# Substitutions in a minibinder against a Parvarchaeum archease

The starting design is a 64-residue minibinder that lays two helices against an archease domain-containing protein from Parvarchaeum.

Target: MERYILLKDEATADIAFIAYGKNVNQMFENAARAVYDIMINKNKVKGDIPIKFKVSSDSFESLLVKFINKILLYKDYKHIVIPMINVNIKEDYTLYCTAKGEKLTKLKDYFIADVKAVTMHELKIKKRKGLIECKVVLDI

Starting binder: MALTKKQKEIKKLDKELDRLDKKLDRYAALGKKATPEEKAEAVKVLDRQPAVAWRYAEVAELPD

Backbone model:
């Protein structure tokens, strides 16, 4: 099972992906990996900066938006990208994230696109037999 | 009627989490328009938010 696939829109500057998981935690983790891979063209980065954060919402869709936007805050304000991420999502739509980040300055030569935001617009989560997927549109 | 020690701590931590999260929402909306002062504060809030969140989780697991 692929973690995600990229969807290119020839008409706009936006980029979309579909991320997959056997459960919601895995799907969120694979969505985060898609965001990282869009920005950084170097696969084998582990990072050594510990990162923790919490986000809460009232649905999986809005939680995913908040989760990705929190990842982007680390890039924008601390200049840290997150190649390694683990999440634990509770039934009340509270997400606890533990991760390892890497300074963007160490990855400057591999930085290929800047993700500015994610929106609720066109965001969809589908649950199928043994598979959860999300479609996400990123503002680049 | 009076709040227990645990309940008082949970209320305090919940208020602080809400305050920190509202600041982070503002910083997300500012993006490149953030002033140097706002950027410095955003870094502090990003560090503080998980400290408060994990303390909240720790306290929530204490007996009533």
């Amino acid at each position: 099972m692929e973690r995600y696939i990229l969807l290119k829109d020839e008409a706009t500057a936006d980029i979309a992906f579909i991320a997959y998981g056997k459960n919601v935690n895995q799907m969120f983790e694979n969505a985060a990996r898609a965001v990282y891979d869009i920005m950084i063209n170097k696969n084998k980065v582990k990072g050594d900066i510990p990162i923790k954060f919490k986000v809460s919402s009232d649905s999986f869709e809005s939680l995913l938006v908040k989760f990705i936007n929190k990842i982007l805050l680390y890039k924008d304000y601390k200049h840290i990208v997150i190649p390694m991420i683990n999440v634990n999502i509770k039934e009340d739509y509270t997400l606890y994230c533990t991760a390892k980040g890497e300074k963007l300055t160490k990855l400057k030569d591999y930085f290929i696109a800047d993700v500015k935001a994610v929106t609720m617009h066109e965001l969809k989560i589908k649950k199928r037999k043994g598979l959860i997927e999300c479609k996400v549109v990123l503002d680049i | 009627m009076a709040l227990t020690k645990k309940q008082k701590e949970i209320k305090k931590l919940d208020k602080e989490l809400d305050r920190l999260d509202k600041k982070l929402d503002r910083y997300a909306a500012l993006g490149k328009k953030a002033t140097p002062e706002e950027k410095a504060e955003a870094v502090k809030v990003l560090d503080r938010q998980p400290a408060v969140a994990w303390r909240y989780a720790e306290v929530a697991e204490l007996p009533d």

The binder's first helix and the following loop rest on the target helix bearing K70, L73 and Y77. Its second helix runs from target K78 to the strands carrying K52, K54 and Y96. Every structure and binding outcome here is computed, not measured.

## 1. D21Y

Binder D21, in the first helix, grazes target K70. How does tyrosine there compare with the starting design?

It is predicted to bind far worse, with no reliable placement on the target. A bulky, uncharged ring may suit this lysine-rich spot poorly.

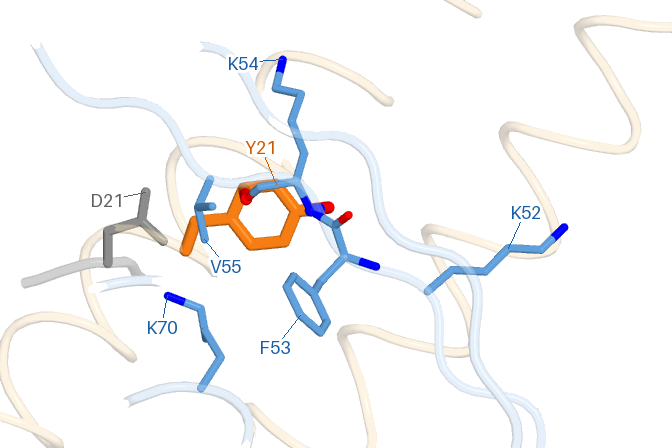
D21Y near target K54, V55 and K70, with the old side chain gray, the new one orange and target residues blue. These views use one predicted model apiece and draw its polar contacts as dashes; the text counts only contacts that most of the models share.

## 2. Q49I

Binder Q49, in the second helix, hydrogen-bonds to the backbone of target K54. Should isoleucine be avoided here?

Yes, predicted binding drops. I49 packs on target F53, and binder D14 and D18 gain salt bridges to K54, but binder P50, A53 and W54 lose packing on that strand. The gains apparently fail to cover this and the missing hydrogen bond.

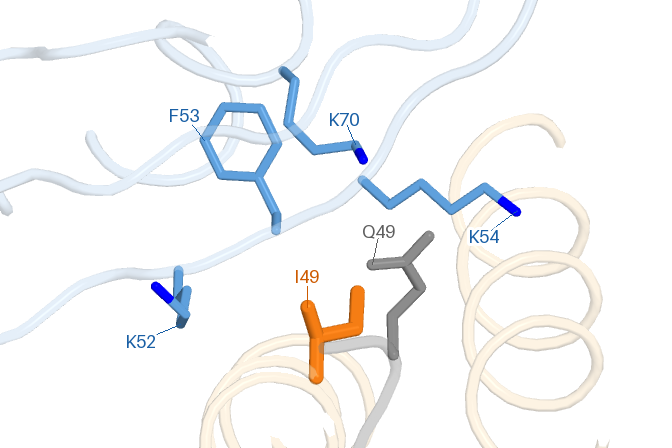
Q49I near target F53, K54 and K70.

## 3. L46Y and Q49A

Binder L46 packs on target L73, Y74 and K78, while Q49 bonds to the K54 backbone. Do tyrosine and alanine in their places favour the complex?

They strongly disfavour it in the prediction, which finds no dependable pose. Crowding at 46 or the lost polar group at 49 could be responsible.

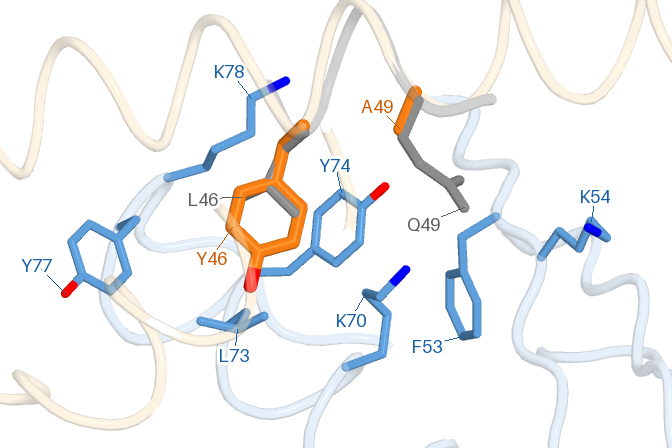
L46Y and Q49A laid onto the earlier pose, near target K54, L73, Y74 and K78.

## 4. A53R and W54E

In the second helix, binder A53 touches target K54, and W54 lies against K52, F53, Y96 and T98. Would this mutant outcompete the running best?

No, it is expected to lose badly, and its position is uncertain. Arginine near the target's lysines is one suspect, but the substitutions cannot be separated.

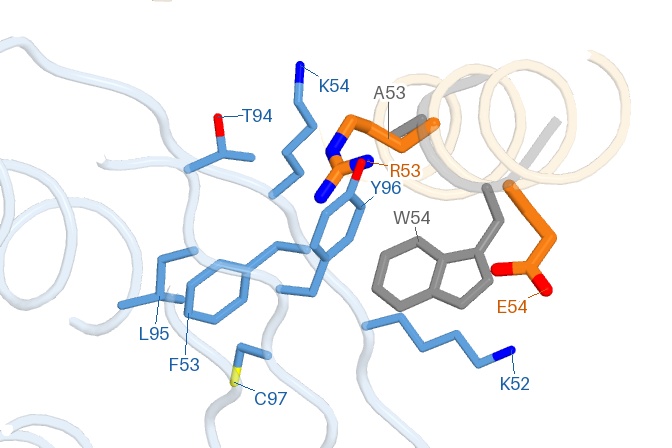
A53R and W54E laid onto the earlier pose, near target K52, K54 and Y96.

## 5. L24K and A34T

Binder L24, in the first helix, packs on target K70 and L73, and A34, in the loop, on Y77. Is it fair to say this pair outperforms the running best?

No, predicted binding falls steeply, leaving no trustworthy pose. Both substitutions put polar groups into nonpolar contacts, so either might be at fault.

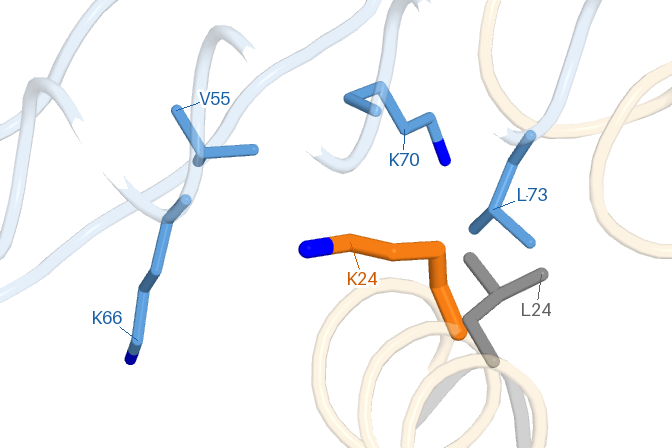
L24K near target K66, K70 and L73.

## 6. A57H

Binder A57, late in the second helix, rests on target Y96. How does histidine compare?

It probably binds less well, according to the prediction. H57 meets target K52 instead. The D14 and D18 salt bridges to K54 appear, but binder A34, P50 and A53 lose contacts, suggesting that the larger ring shifts the binder.

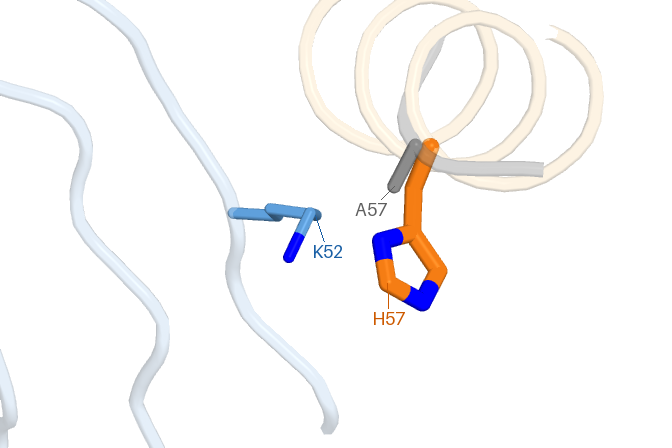
A57H beside target K52, with the old binder laid onto the new pose.

## 7. A53M

Binder A53 sits against target K54. Should we avoid methionine here?

Yes, modelled binding declines. M53 reaches target K52, F53 and Y96, and the K54 salt bridges form again, yet binder A28 leaves L73 and W54 leaves F53. The longer side chain may gain its contacts at the expense of others.

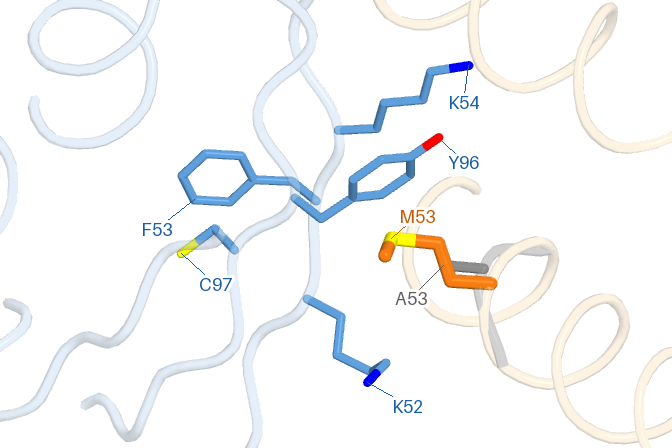
A53M near target K52, F53 and Y96, with the old binder laid onto the new pose.

## 8. A28K and L46H

Binder A28, in the first helix, and L46 both touch target L73, with L46 also meeting Y74 and K78. Do lysine and histidine favour the complex?

The prediction turns sharply against it and offers no settled pose. Together they probably make a hydrophobic patch too polar, though their shares are unknown.

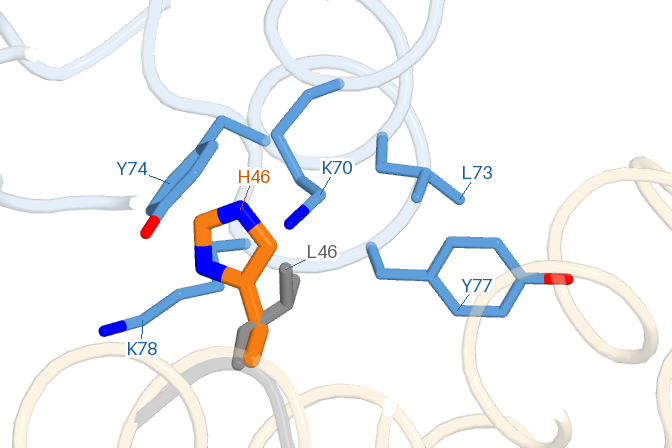
L46H laid onto the earlier pose, near target L73, Y74 and K78.

## 9. D25A and Q49F

Binder D25, in the first helix, has no lasting target contact, while Q49 bonds to the target K54 backbone. Would this mutant outcompete the running best?

No, it is predicted to trail far behind, without a clear binding position. Phenylalanine cannot make glutamine's hydrogen bond, but losing an acid near a positive surface may also matter.

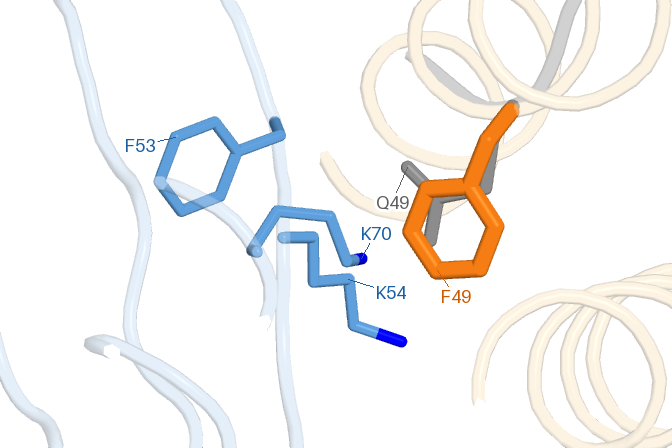
Q49F near target F53, K54 and K70.

## 10. Q49E

Glutamate keeps roughly the shape of binder Q49, the partner of target K54's backbone, and adds a negative charge. Can we say it outperforms the running best?

We can: predicted binding improves, and Q49E is carried forward. E49 packs on target F53 and forms a salt bridge with K70. Elsewhere, D14 and D18 pair with K54, D21 touches V55, and some strand packing is lost. Those same shifts accompany Q49I, so the K70 salt bridge is the likely difference.

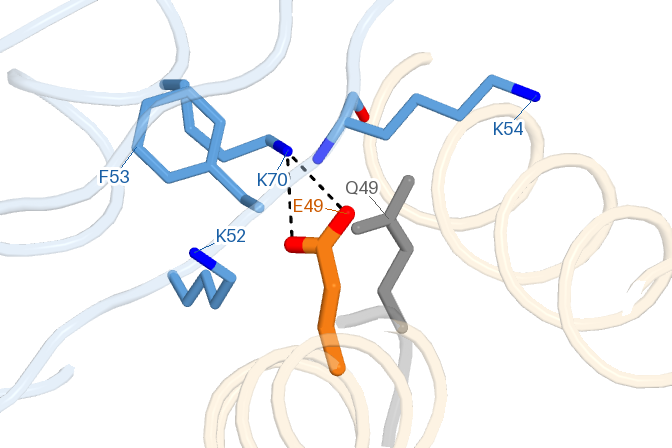
Q49E near target F53, K54 and K70.

## 11. L46V

Binder L46 nestles among target L73, Y74 and K78. How does the smaller valine compare?

It is predicted to do much worse, with no convincing pose. Hydrophobicity alone seems insufficient: valine is shorter, branches close to the backbone and suits helices less well.

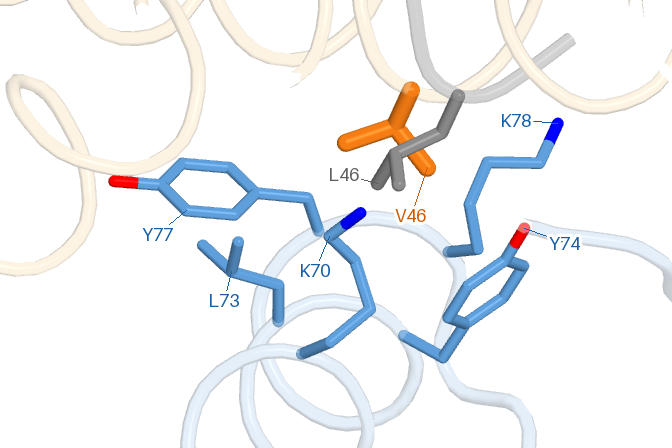
L46V near target L73, Y74 and K78.

## 12. K32E

Binder K32, in the loop, makes no steady contact with the target. Should reversing its charge be avoided?

Not necessarily; the predicted effect is about neutral, and K32 stays. E32 finds no partner either, which may explain the indifference, although binder Y27 loses its contacts with target Y77.

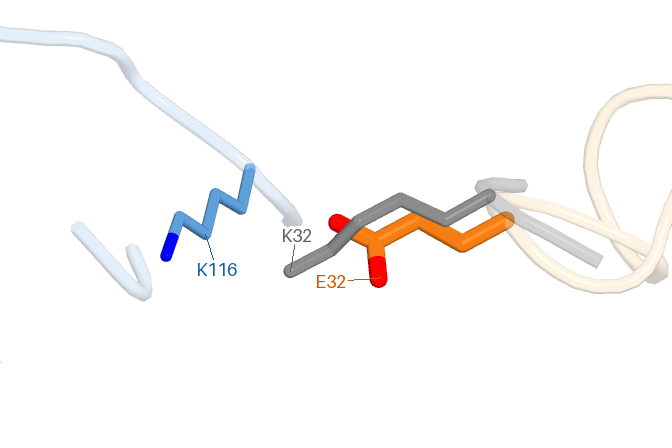
K32E with target K116.

## 13. P50H

Binder P50, within the second helix, only brushes target K52 and Y74. Does histidine favour the complex?

It does in the prediction, and P50H joins the running best. H50 packs on the target's own P50 and I51 and hydrogen-bonds to the K52 backbone. Binder D14 gains a hydrogen bond to target Y96, while D21 loses one to S56. Histidine probably helps by reaching the strand, and removing proline may steady the helix.

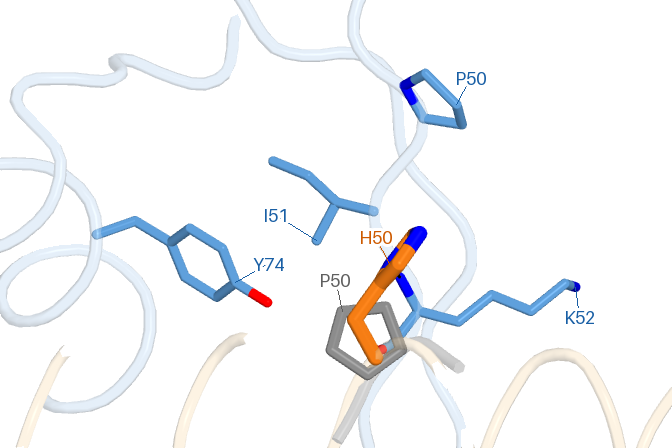
Binder P50H near target P50, I51 and K52.

## 14. A42Q

Binder A42, in the second helix, packs on target Y77. Would glutamine outcompete it?

No, it is expected to lose by a wide margin. Q42 still touches Y77, but binder Y27 loses its hydrogen bond there, and D21 and L24 let go of target K70. The extra bulk plausibly displaces the first helix.

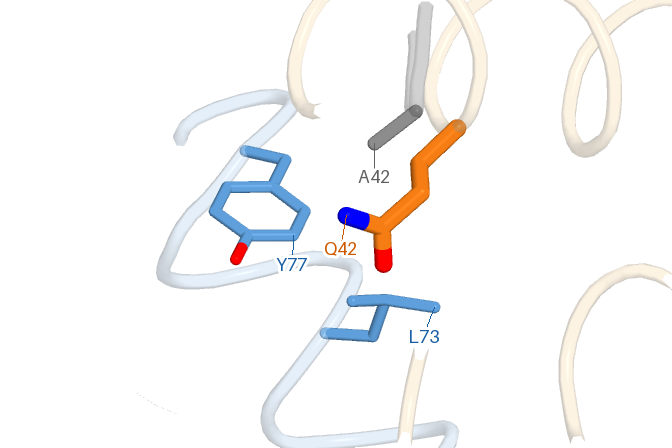
A42Q near target L73 and Y77.

## 15. E49Y

Binder E49 packs on target F53 and pairs with K70. Is it true that tyrosine does better?

No, modelled binding is far weaker. Y49 keeps F53 and hydrogen-bonds to the K54 backbone, but the salt bridge is gone, and binder D14, D21 and L24 lose contacts. Again, charge seems to count for more than that hydrogen bond.

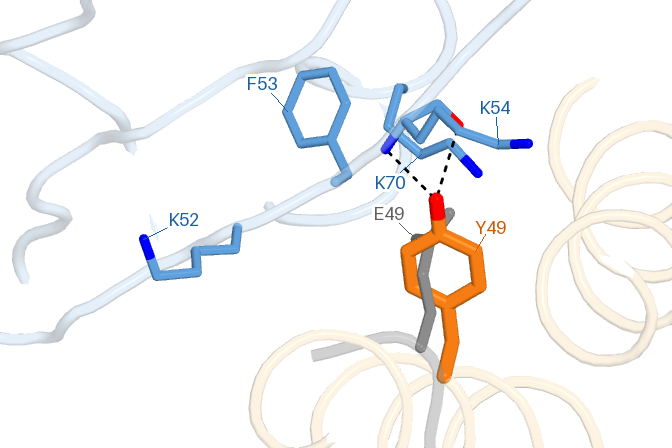
E49Y near target F53, K54 and K70.

## 16. G31R and W54T

Binder G31, in the loop, skims target D76 and Y77, while W54 now packs on target P50 and K52. How does this mutant compare with the running best?

It is predicted to bind better, and both substitutions are kept. R31 forms a salt bridge with target D76, makes backbone hydrogen bonds with Y77 and K116, and packs on K116, despite the like charge of nearby K75. T54 hardly reaches K52. The contacts suggest that arginine supplies the gain, but neither substitution is tested alone.

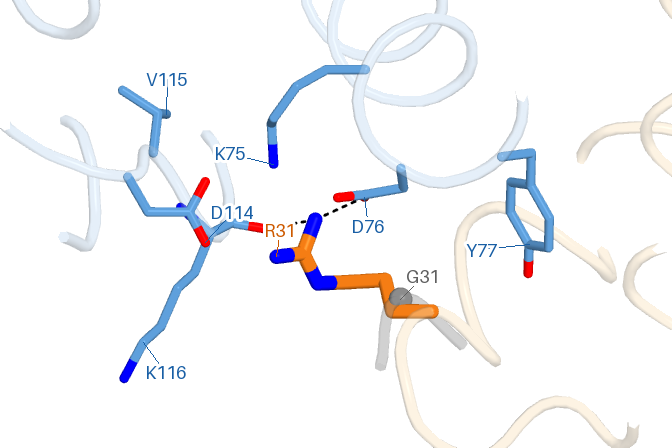
G31R near target K75, D76, Y77 and K116.

## 17. L24K

Binder L24 still packs on target K70 and L73. Should lysine, this time on its own, be avoided?

Yes, predicted binding drops heavily. K24 keeps that packing but brings its charge close to target K66, and binder A28 loses L73. Repulsion is the likely cause, and may also have contributed in the earlier L24K mutant.

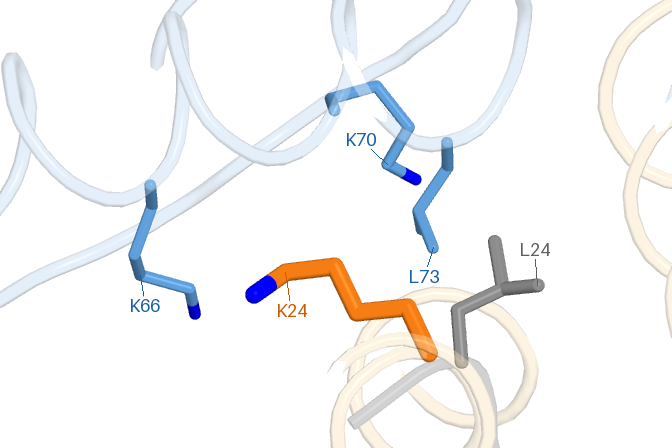
L24K near target K66, K70 and L73.

## What this target wants

The best design overall carries G31R, Q49E, P50H and W54T, and is predicted to bind far better than the start, with a confidently modelled interface.

Final binder: MALTKKQKEIKKLDKELDRLDKKLDRYAALRKKATPEEKAEAVKVLDREHAVATRYAEVAELPD

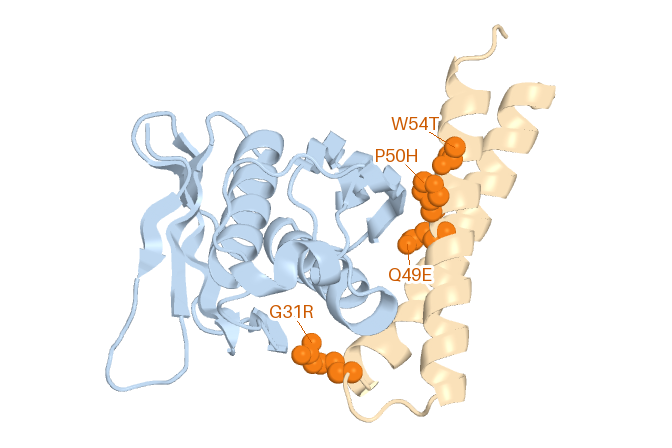
The final complex, with the target pale blue, the binder pale orange and the changed side chains as orange spheres.

The predictions favour a close-fitting hydrophobic centre around target L73, Y74 and Y77, with leucine at binder 24 and 46 and alanine at 42. Around it they favour acids facing the target's lysines: binder D14 and D18 at K54, D21 at K66 and K70, D47 at K78, and E49 at K70. Histidine at binder 50 suits the target's strand edge. Arginine at 31 reaches target D76, in a design that does without tryptophan at 54.

They argue against lysine at binder 24, tyrosine at 21, valine at 46, uncharged replacements for E49, and the bulkier side chains tried in place of alanine at 42, 53 and 57.